# Designing a minibinder for a bacterial GCN5-related N-acetyltransferase

The target is a bacterial GCN5-related N-acetyltransferase.

Target sequence: MLPTIRKATTGDISQIVDFQMNMALETERLELNRDILTAGVTNVLTGDRGASYYMAEIEGTLAGMLMITLEWSDWRNGWVWWIQSVYTRPEFRGKGLYKMLYSHIVNLAEKSEEVSGIRLYVDKTNTSAQKVYKTLGMNGDHYLVYEWMKG

Starting binder sequence: GIDFSGLTDEDRARIAEVMQAAEAAADDDSSGSGYVVYDASELTDAKLDAFYEEKGLSPVAADVWEDIMFSSIFSPPAISEEIWDEALDELL

In silico complex, binder last:
């Protein structure tokens, strides 16, 4: 059965929160504060926070999600979309969901005259992802990411 | 997990060659903290099709490679490494 991809609605808040909690535990061994996260997800879905979620469904079951955020590039007079989170439930992995979520975003970006590109961060410890990008001839050496986080 | 059941022996060898070449070319600096930024818009259907033709991947092999590739890119680091390593072990 083929999955369907759709933009998230406010009815998806609790599932998005669950997906983000699970992703953070799996990737960072980090338990996110659920109240803060719920407020953050709600603000994305009900306000103008420059972000969107996309949900993958298989026969009425939410199997995964992808989040993007928007960055305005004055040099390009256009938006750069950042893929921030991609998560699939373990039982649905290896079934093409990641490609379907990604391809959906690429298709939306290609149809939008105001979108100049798509970027993503790869954790330096994710050597498998870096091997893939190098195999495809892609280069991640253009920028270093430095952070100062309040708190 | 990733479904390897439709692959011929040649399909398996071709995918393994791609993965092993990537391993040999890897410049692993995982001791550093931080992130690397990629232009994901370059990962288009056209670029992937050209890659499959260059590497001689059959349609079935390309589908399996895509599962490995996208799972490796978008899974958490520890899971990505597990996926990559288990796939290579399966194919060899």
């Amino acid at each position: 059965m083929l999955p369907t991809i759709r933009k998230a609605t406010t009815g998806d808040i609790s599932q998005i929160v669950d997906f983000q909690m699970n992703m953070a535990l799996e990737t960072e061994r980090l338990e996110l504060n659920r109240d803060i996260l719920t407020a953050g997800v709600t603000n994305v879905l009900t306000g103008d926070r420059g972000a969107s979620y996309y949900m993958a469904e298989i026969e009425g079951t939410l199997a995964g999600m992808l989040m993007i955020t928007l960055e305005w590039s004055d040099w390009r007079n256009g938006w750069v979309w950042w893929i921030q989170s991609v998560y699939t439930r373990p039982e649905f992995r290896g079934k093409g969901l990641y490609k379907m979520l990604y391809s959906h975003i690429v298709n939306l970006a290609e149809k939008s005259e105001e979108v100049s590109g798509i970027r993503l961060y790869v954790d330096k410890t994710n050597t498998s992802a870096q091997k893939v990008y190098k195999t495809l001839g892609m280069n991640g050496d253009h920028y270093l990411v430095y952070e100062w986080m309040k708190g | 997990g990733i479904d390897f059941s439709g692959l011929t022996d040649e399909d398996r060898a071709r995918i393994a060659e791609v993965m092993q070449a990537a391993e040999a070319a890897a410049d692993d600096d995982s001791s550093g903290s931080g992130y690397v930024v990629y232009d994901a818009s370059e990962l288009t259907d056209a670029k992937l099709d050209a890659f499959y033709e260059e590497k001689g991947l059959s349609p079935v092999a390309a589908d399996v490679w895509e599962d490995i590739m996208f799972s490796s890119i978008f899974s958490p680091p520890a899971i990505s490494e597990e996926i990559w390593d288990e796939a290579l072990d399966e194919l060899l």

Every structure and binding outcome here is computed rather than measured.

## The binder's first loop and third helix

Is it correct to say that A26Y/S30E is predicted to outperform the starting binder? It is, and it becomes the working design. Binder Ala26 touches only target Lys131, whereas tyrosine spreads across Thr127, Gln130 and Lys131. Binder Ser30 only grazes the target, while glutamate forms a salt bridge with its Lys134. Broader packing, charge pairing or both could explain the gain.

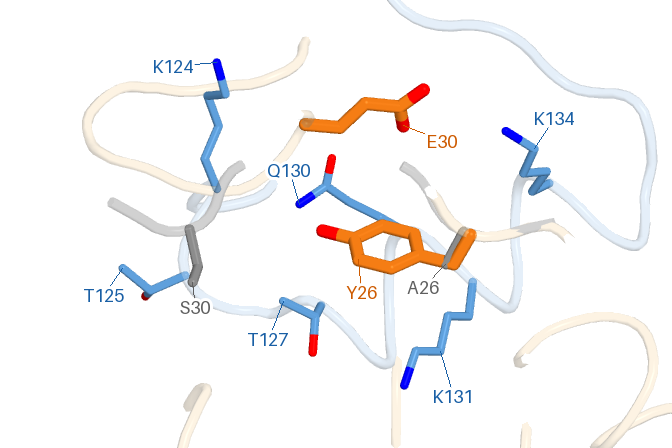
A26Y/S30E near target Thr127, Gln130, Lys131 and Lys134, with old side chains gray, new ones orange and target residues blue. Only one of the repeated predictions is pictured each time, with dashes for its possible hydrogen bonds; the discussion ignores those that don't recur across predictions.

Is D67N/S72V predicted to be the better binder? Yes, and both replacements carry forward. In the binder's third helix, Asn67 keeps aspartate's hydrogen bond to the backbone of target Gly96. Val72 gives up a backbone hydrogen bond to target Asn126, but extends its packing from Ser128 to Ala129 and Val132. A nonpolar side chain plausibly suits this small, partly greasy patch.

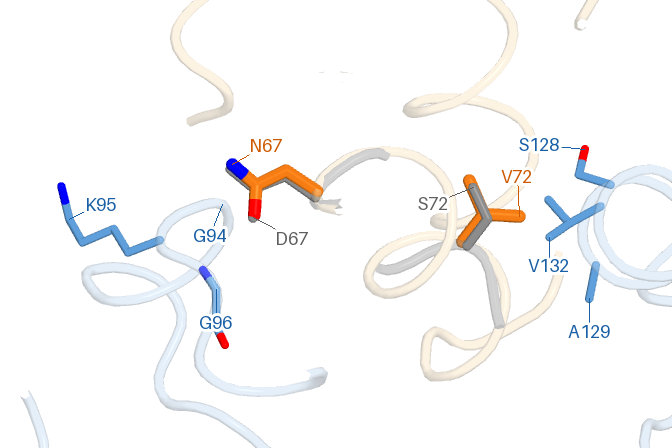
D67N/S72V beside target Gly94, Gly96, Ser128, Ala129 and Val132.

Does E42I/F70Q weaken or strengthen the predicted association? It weakens it greatly, so the working design stands. Binder Phe70 lies against target Tyr98, Lys99 and Tyr102, but glutamine retains only Tyr98. Binder position 42, in a loop, trades target Met138 for Gly137. Losing the aromatic ring is the likelier cause, though the trial does not isolate it.

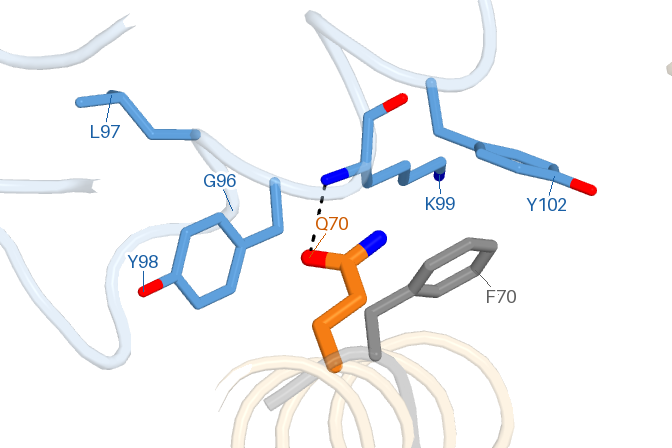
F70Q beside target Tyr98, Lys99 and Tyr102.

Is A22F/E30Q/F70L/F74I expected to outperform the working design? No, it falls far short and is discarded. The complex cannot be modelled reliably, so the new contacts are unknown. The replacements enlarge binder Ala22 beside target Lys131, neutralize Glu30 and remove two rings, including Phe74, which nestles among target Val86, Tyr98, Tyr102 and Leu120. Any of these could matter.

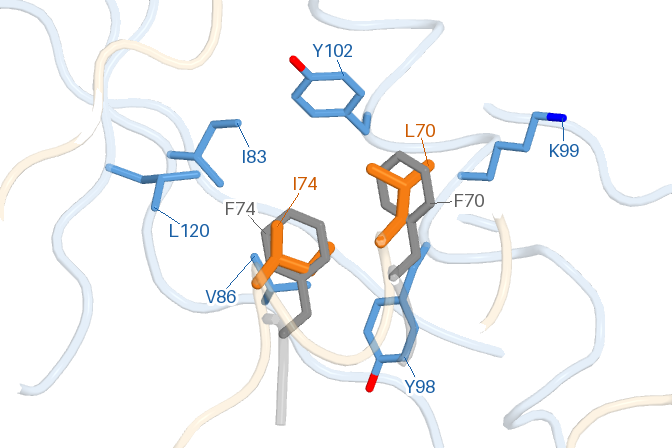
F70L/F74I with target Val86, Tyr98, Lys99, Tyr102 and Leu120.

## In and around the binder's strand

Does V36Y/F70A make the better binder in the predictions? No, a far worse one, and it is dropped. In the binder's strand, Tyr36 keeps valine's backbone pairing with target Val122 and adds contact with Gln130. Binder Ala70, however, cannot reach target Tyr102, and binder Leu43 loses its hydrogen bond to that residue. Weaker packing around Tyr102 may outweigh anything gained along the strand.

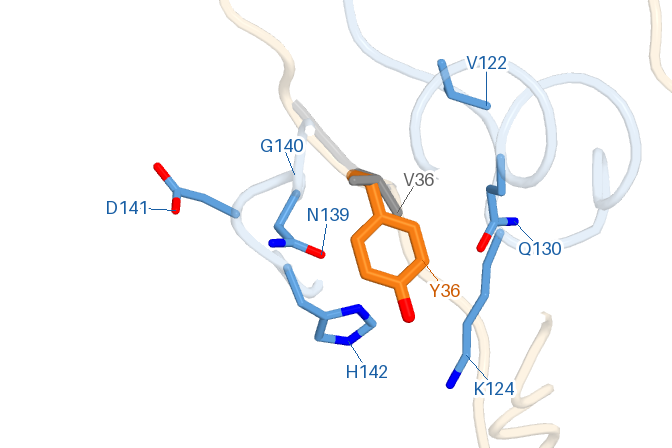
V36Y beside target Val122, Lys124, Gln130, Gly140 and His142.

Does S33Y/S80K loosen or tighten the modelled association? It loosens it, and neither replacement stays. Binder loop residue Ser33 hardly meets the target, while tyrosine rests on Leu144 and hydrogen-bonds to the Val145 backbone. In the binder's fourth helix, lysine still touches target Asn126 but loses the hydrogen bond from Ser80, and binder Ser75 loses its bond there too. These short polar links may be worth more than the added ring.

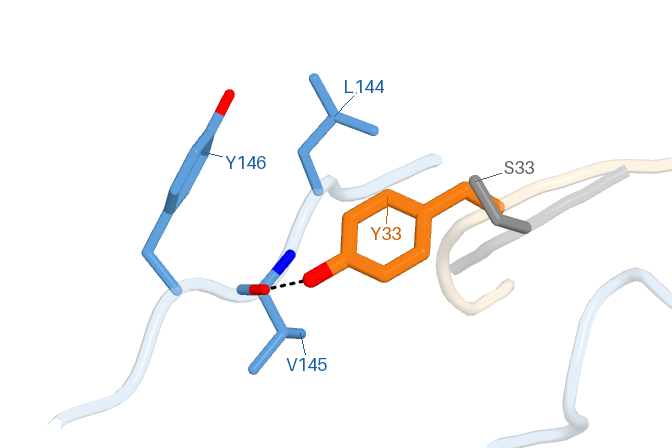
S33Y beside target Leu144 and Val145.

Would Y26H/Y35W/T44Y/S80D be predicted to beat the working design? No, it does much worse and is set aside. Binder His26 lacks tyrosine's contact with target Gln130. Trp35 reaches target Glu147 but loses backbone pairing with Tyr143, while binder Val37 loses its pairing with Asp141. Binder Tyr44 finds a new partner in target Val106, and Asp80 preserves the bond to Asn126. Disturbed strand pairing is one plausible cost among four simultaneous changes.

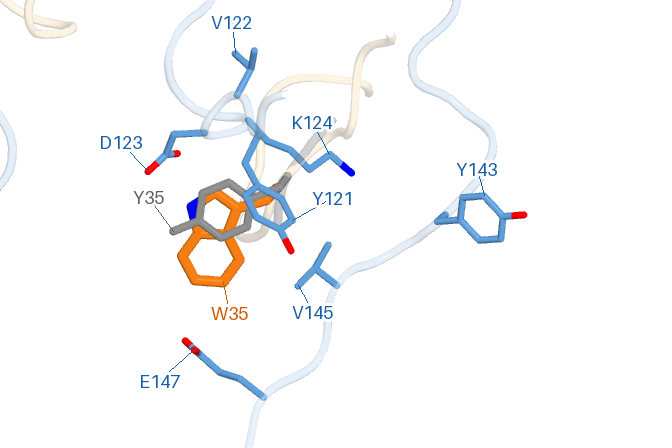
Y35W beside target Tyr121, Asp123, Tyr143, Val145 and Glu147.

## Along the target helix that carries Lys131

Is E30G/V72I predicted to bind better? Yes, and it becomes the working design. Binder Ile72 covers the same target residues as valine, Ser128, Ala129 and Val132, and its extra carbon may fill the space more snugly. Binder Gly30 surrenders the salt bridge to target Lys134, so that bridge appears dispensable. Elsewhere, binder Glu23 regains a salt bridge with target Lys131, and binder Trp65 picks up Val132.

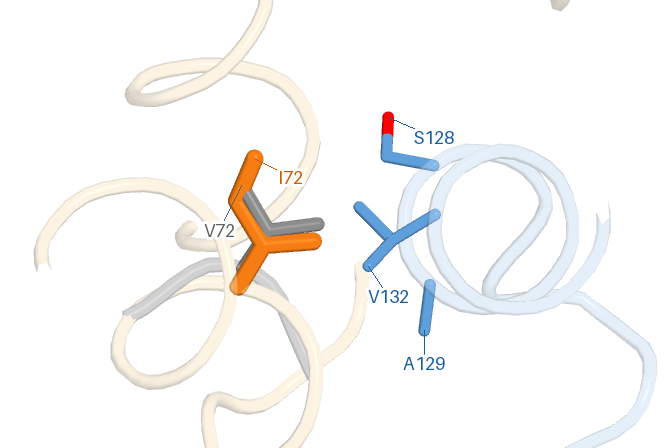
V72I against target Ser128, Ala129 and Val132.

Does V37K/I72V weaken or strengthen the computed association? It weakens it, so the working design is unchanged. Binder Lys37 keeps valine's packing on target Trp82, Arg119 and Tyr143 and adds a hydrogen bond to Tyr143, but brings a positive charge near Arg119. Binder Val72 keeps its partners, while Trp65 loses target Val132. Either repulsion or looser helix packing could be responsible.

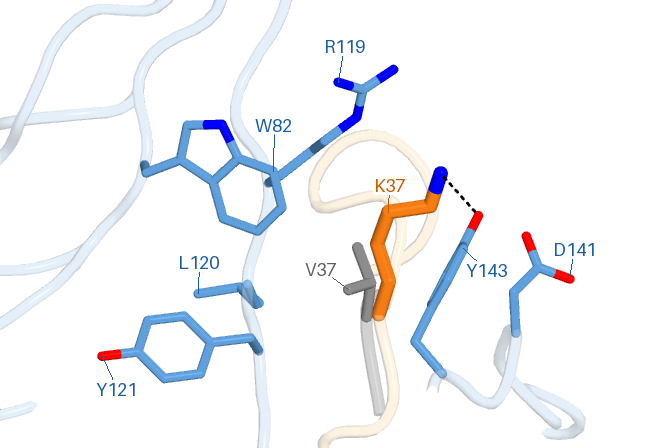
V37K beside target Trp82, Arg119, Asp141 and Tyr143.

Is it correct that Y26D/P76S outperforms the working design in the predictions? No, it underperforms and is dropped. Binder Asp26 abandons target Thr127, Gln130 and Lys131 and merely brushes Lys134, while binder Ala22 and Glu23 also lose their packing on Lys131. Binder Ser76 touches target Thr27, as proline does. Even beside lysines, a negative charge seems a poor substitute for the broad ring.

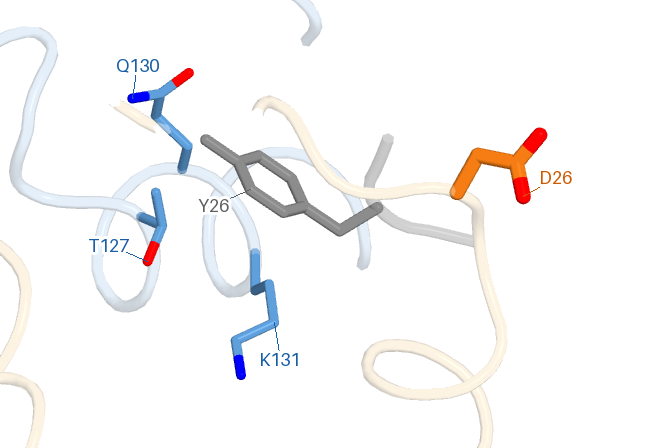
Y26D near target Thr127, Gln130 and Lys131.

Is Y26L/W65L the better predicted binder? No, it is worse, and it is not kept. Binder Leu26 retains all of tyrosine's packing partners. In the third helix, however, Trp65 spans target Val132 and Thr135, whereas leucine makes no lasting contact. The loss of tryptophan's reach is the more visible explanation, although a cost at position 26 remains possible.

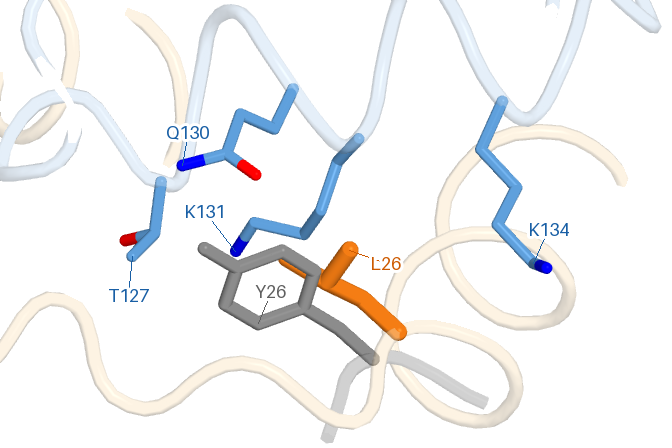
Y26L beside target Thr127, Gln130, Lys131 and Lys134.

## The paired strands and the surface around target Tyr102

Does Y35T/K47Y/I73L/E81R weaken or strengthen predicted binding? It weakens it sharply and is discarded. Binder Thr35 loses both the packing and the backbone pairing that tyrosine has with target Tyr143. Binder Tyr47 still holds target Leu136, Leu73 still meets Ala129, Val132 and Tyr133, and position 81 stays peripheral. The strand is thus the leading suspect, and since tryptophan also loses this pairing, size alone is probably not what position 35 needs.

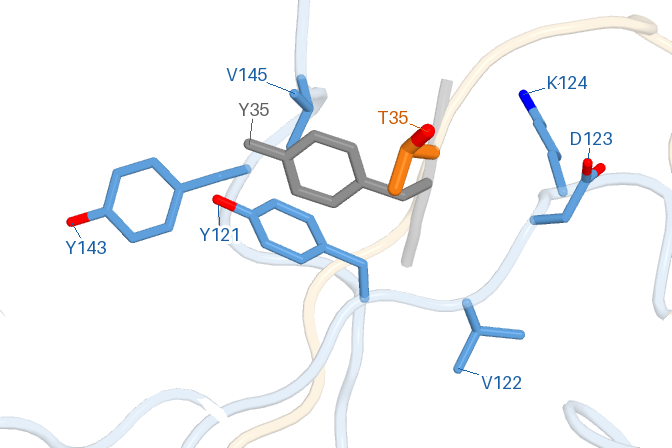
Y35T beside target Tyr121, Tyr143 and Val145.

Is G34N/F70R predicted to outperform the working design? No, it fares far worse and is dropped. No trustworthy arrangement of the complex emerges. Binder Gly34 ordinarily pairs its backbone with target Lys124, perhaps helped by glycine's flexibility, and arginine at binder position 70 would put a positive charge near target Lys99. Both are conceivable problems, but there are no new contacts to judge by.

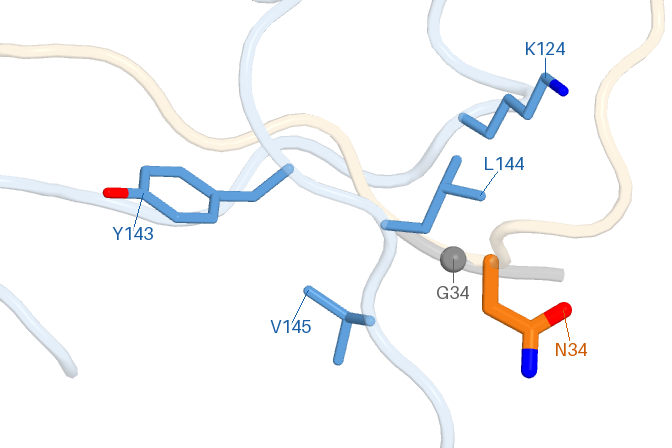
G34N near target Lys124, Tyr143, Leu144 and Val145.

Is A40T/F74M expected to be the better binder? No, it is worse, so the working design stands. Just past the binder's strand, Thr40 loses alanine's packing and backbone-to-backbone bond with target Ile118, though it still hydrogen-bonds to that backbone. Binder Met74 keeps target Val86, Tyr98 and Tyr102 but misses Leu120. Both replacements appear to fit this hydrophobic region less well.

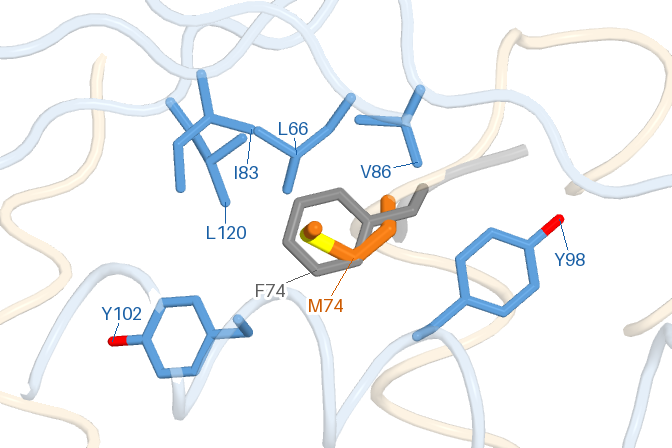
F74M among target Val86, Tyr98, Tyr102 and Leu120.

Does V37K/A40L/E42N/P76G weaken or strengthen the modelled association? It strengthens it, and all four replacements carry forward. Binder Leu40 keeps alanine's backbone bonds and its packing on target Tyr102, Ile118 and Leu120, and also reaches Tyr133. Binder Lys37 adds packing on target Tyr121 and a hydrogen bond to Tyr143, despite the nearby Arg119. Binder Asn42 and Gly76 largely withdraw from target Met138 and Thr27, respectively. Fuller hydrophobic packing by leucine is an attractive but unproven explanation. Lys37 appears in both a losing and a winning variant, so its own effect is unsettled.

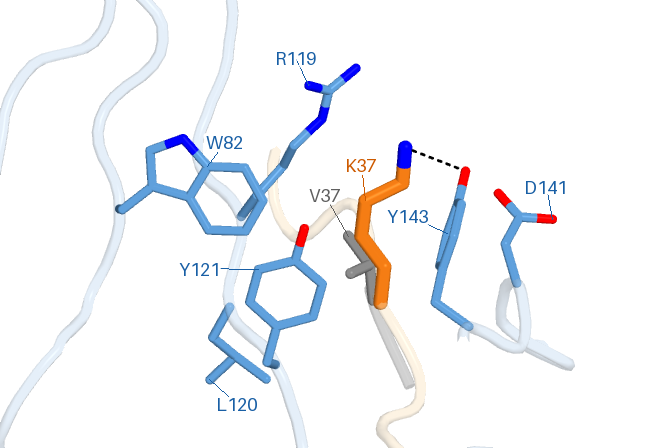
V37K beside target Trp82, Arg119, Tyr121 and Tyr143.

Is it correct to say that E66D/F70L is predicted to outperform the working design? No, it underperforms badly and is not kept. Binder Asp66 preserves glutamate's salt bridge with target Lys99, although binder Asp45 loses its own. Binder Leu70 touches target Tyr98 and Lys99 but, like glutamine and alanine, leaves Tyr102. This suggests that hydrophobicity alone cannot stand in for the ring.

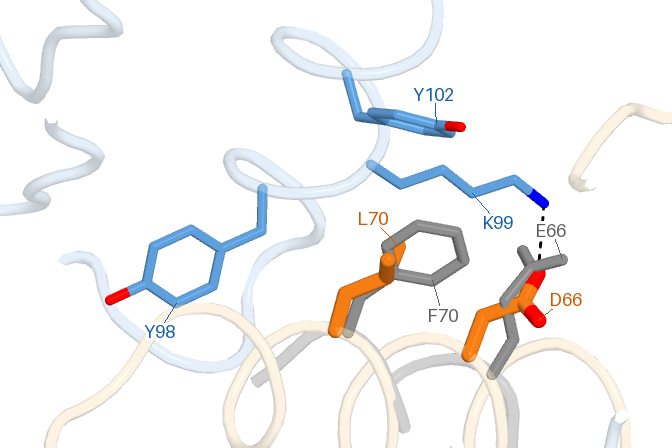
E66D/F70L beside target Tyr98, Lys99 and Tyr102.

## The interface as a whole

The best design carries A26Y/S30G/V37K/A40L/E42N/D67N/S72I/P76G relative to the start. It is predicted to bind far better than the starting binder, with a confidently modelled interface.

Final binder sequence: GIDFSGLTDEDRARIAEVMQAAEAAYDDDGSGSGYVKYDLSNLTDAKLDAFYEEKGLSPVAADVWENIMFSIIFSGPAISEEIWDEALDELL

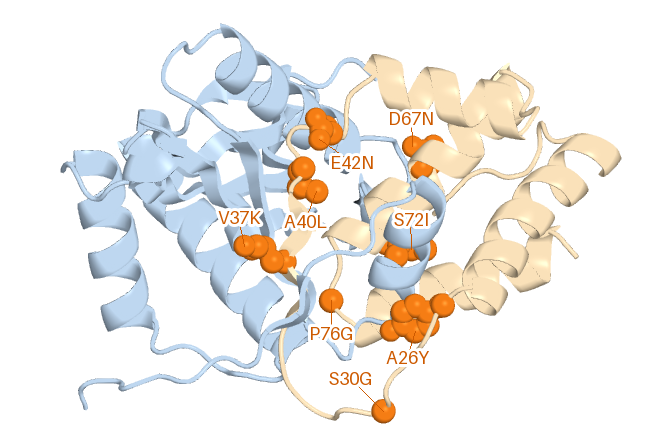
The whole final complex, with the target pale blue, the binder pale orange and side chains that differ from the start as orange spheres.

The predictions favor large nonpolar side chains around target Tyr102 and Leu120: binder Phe70, Phe74 and Leu40. Every variant lacking Phe70 does far worse, although each carries other replacements too. They also favor an intact strand from binder Gly34 to Tyr38, paired with the target's backbone, with tyrosine at position 35.

Along the target helix from Thr127 to Leu136, the favored binder offers a broad ring at Tyr26, branched aliphatic packing at Ile72 and Ile73, and the reach of Trp65. Polar links complete the interface, from binder Ser80 to target Asn126, Glu23 to Lys131, and Asp45 and Glu66 to Lys99.

The predictions disfavor shrinking the aromatic side chains, disturbing the strand pairing, and trading close packing for a charge that only looks complementary. Because every trial changes several residues, these preferences are inferences from combinations.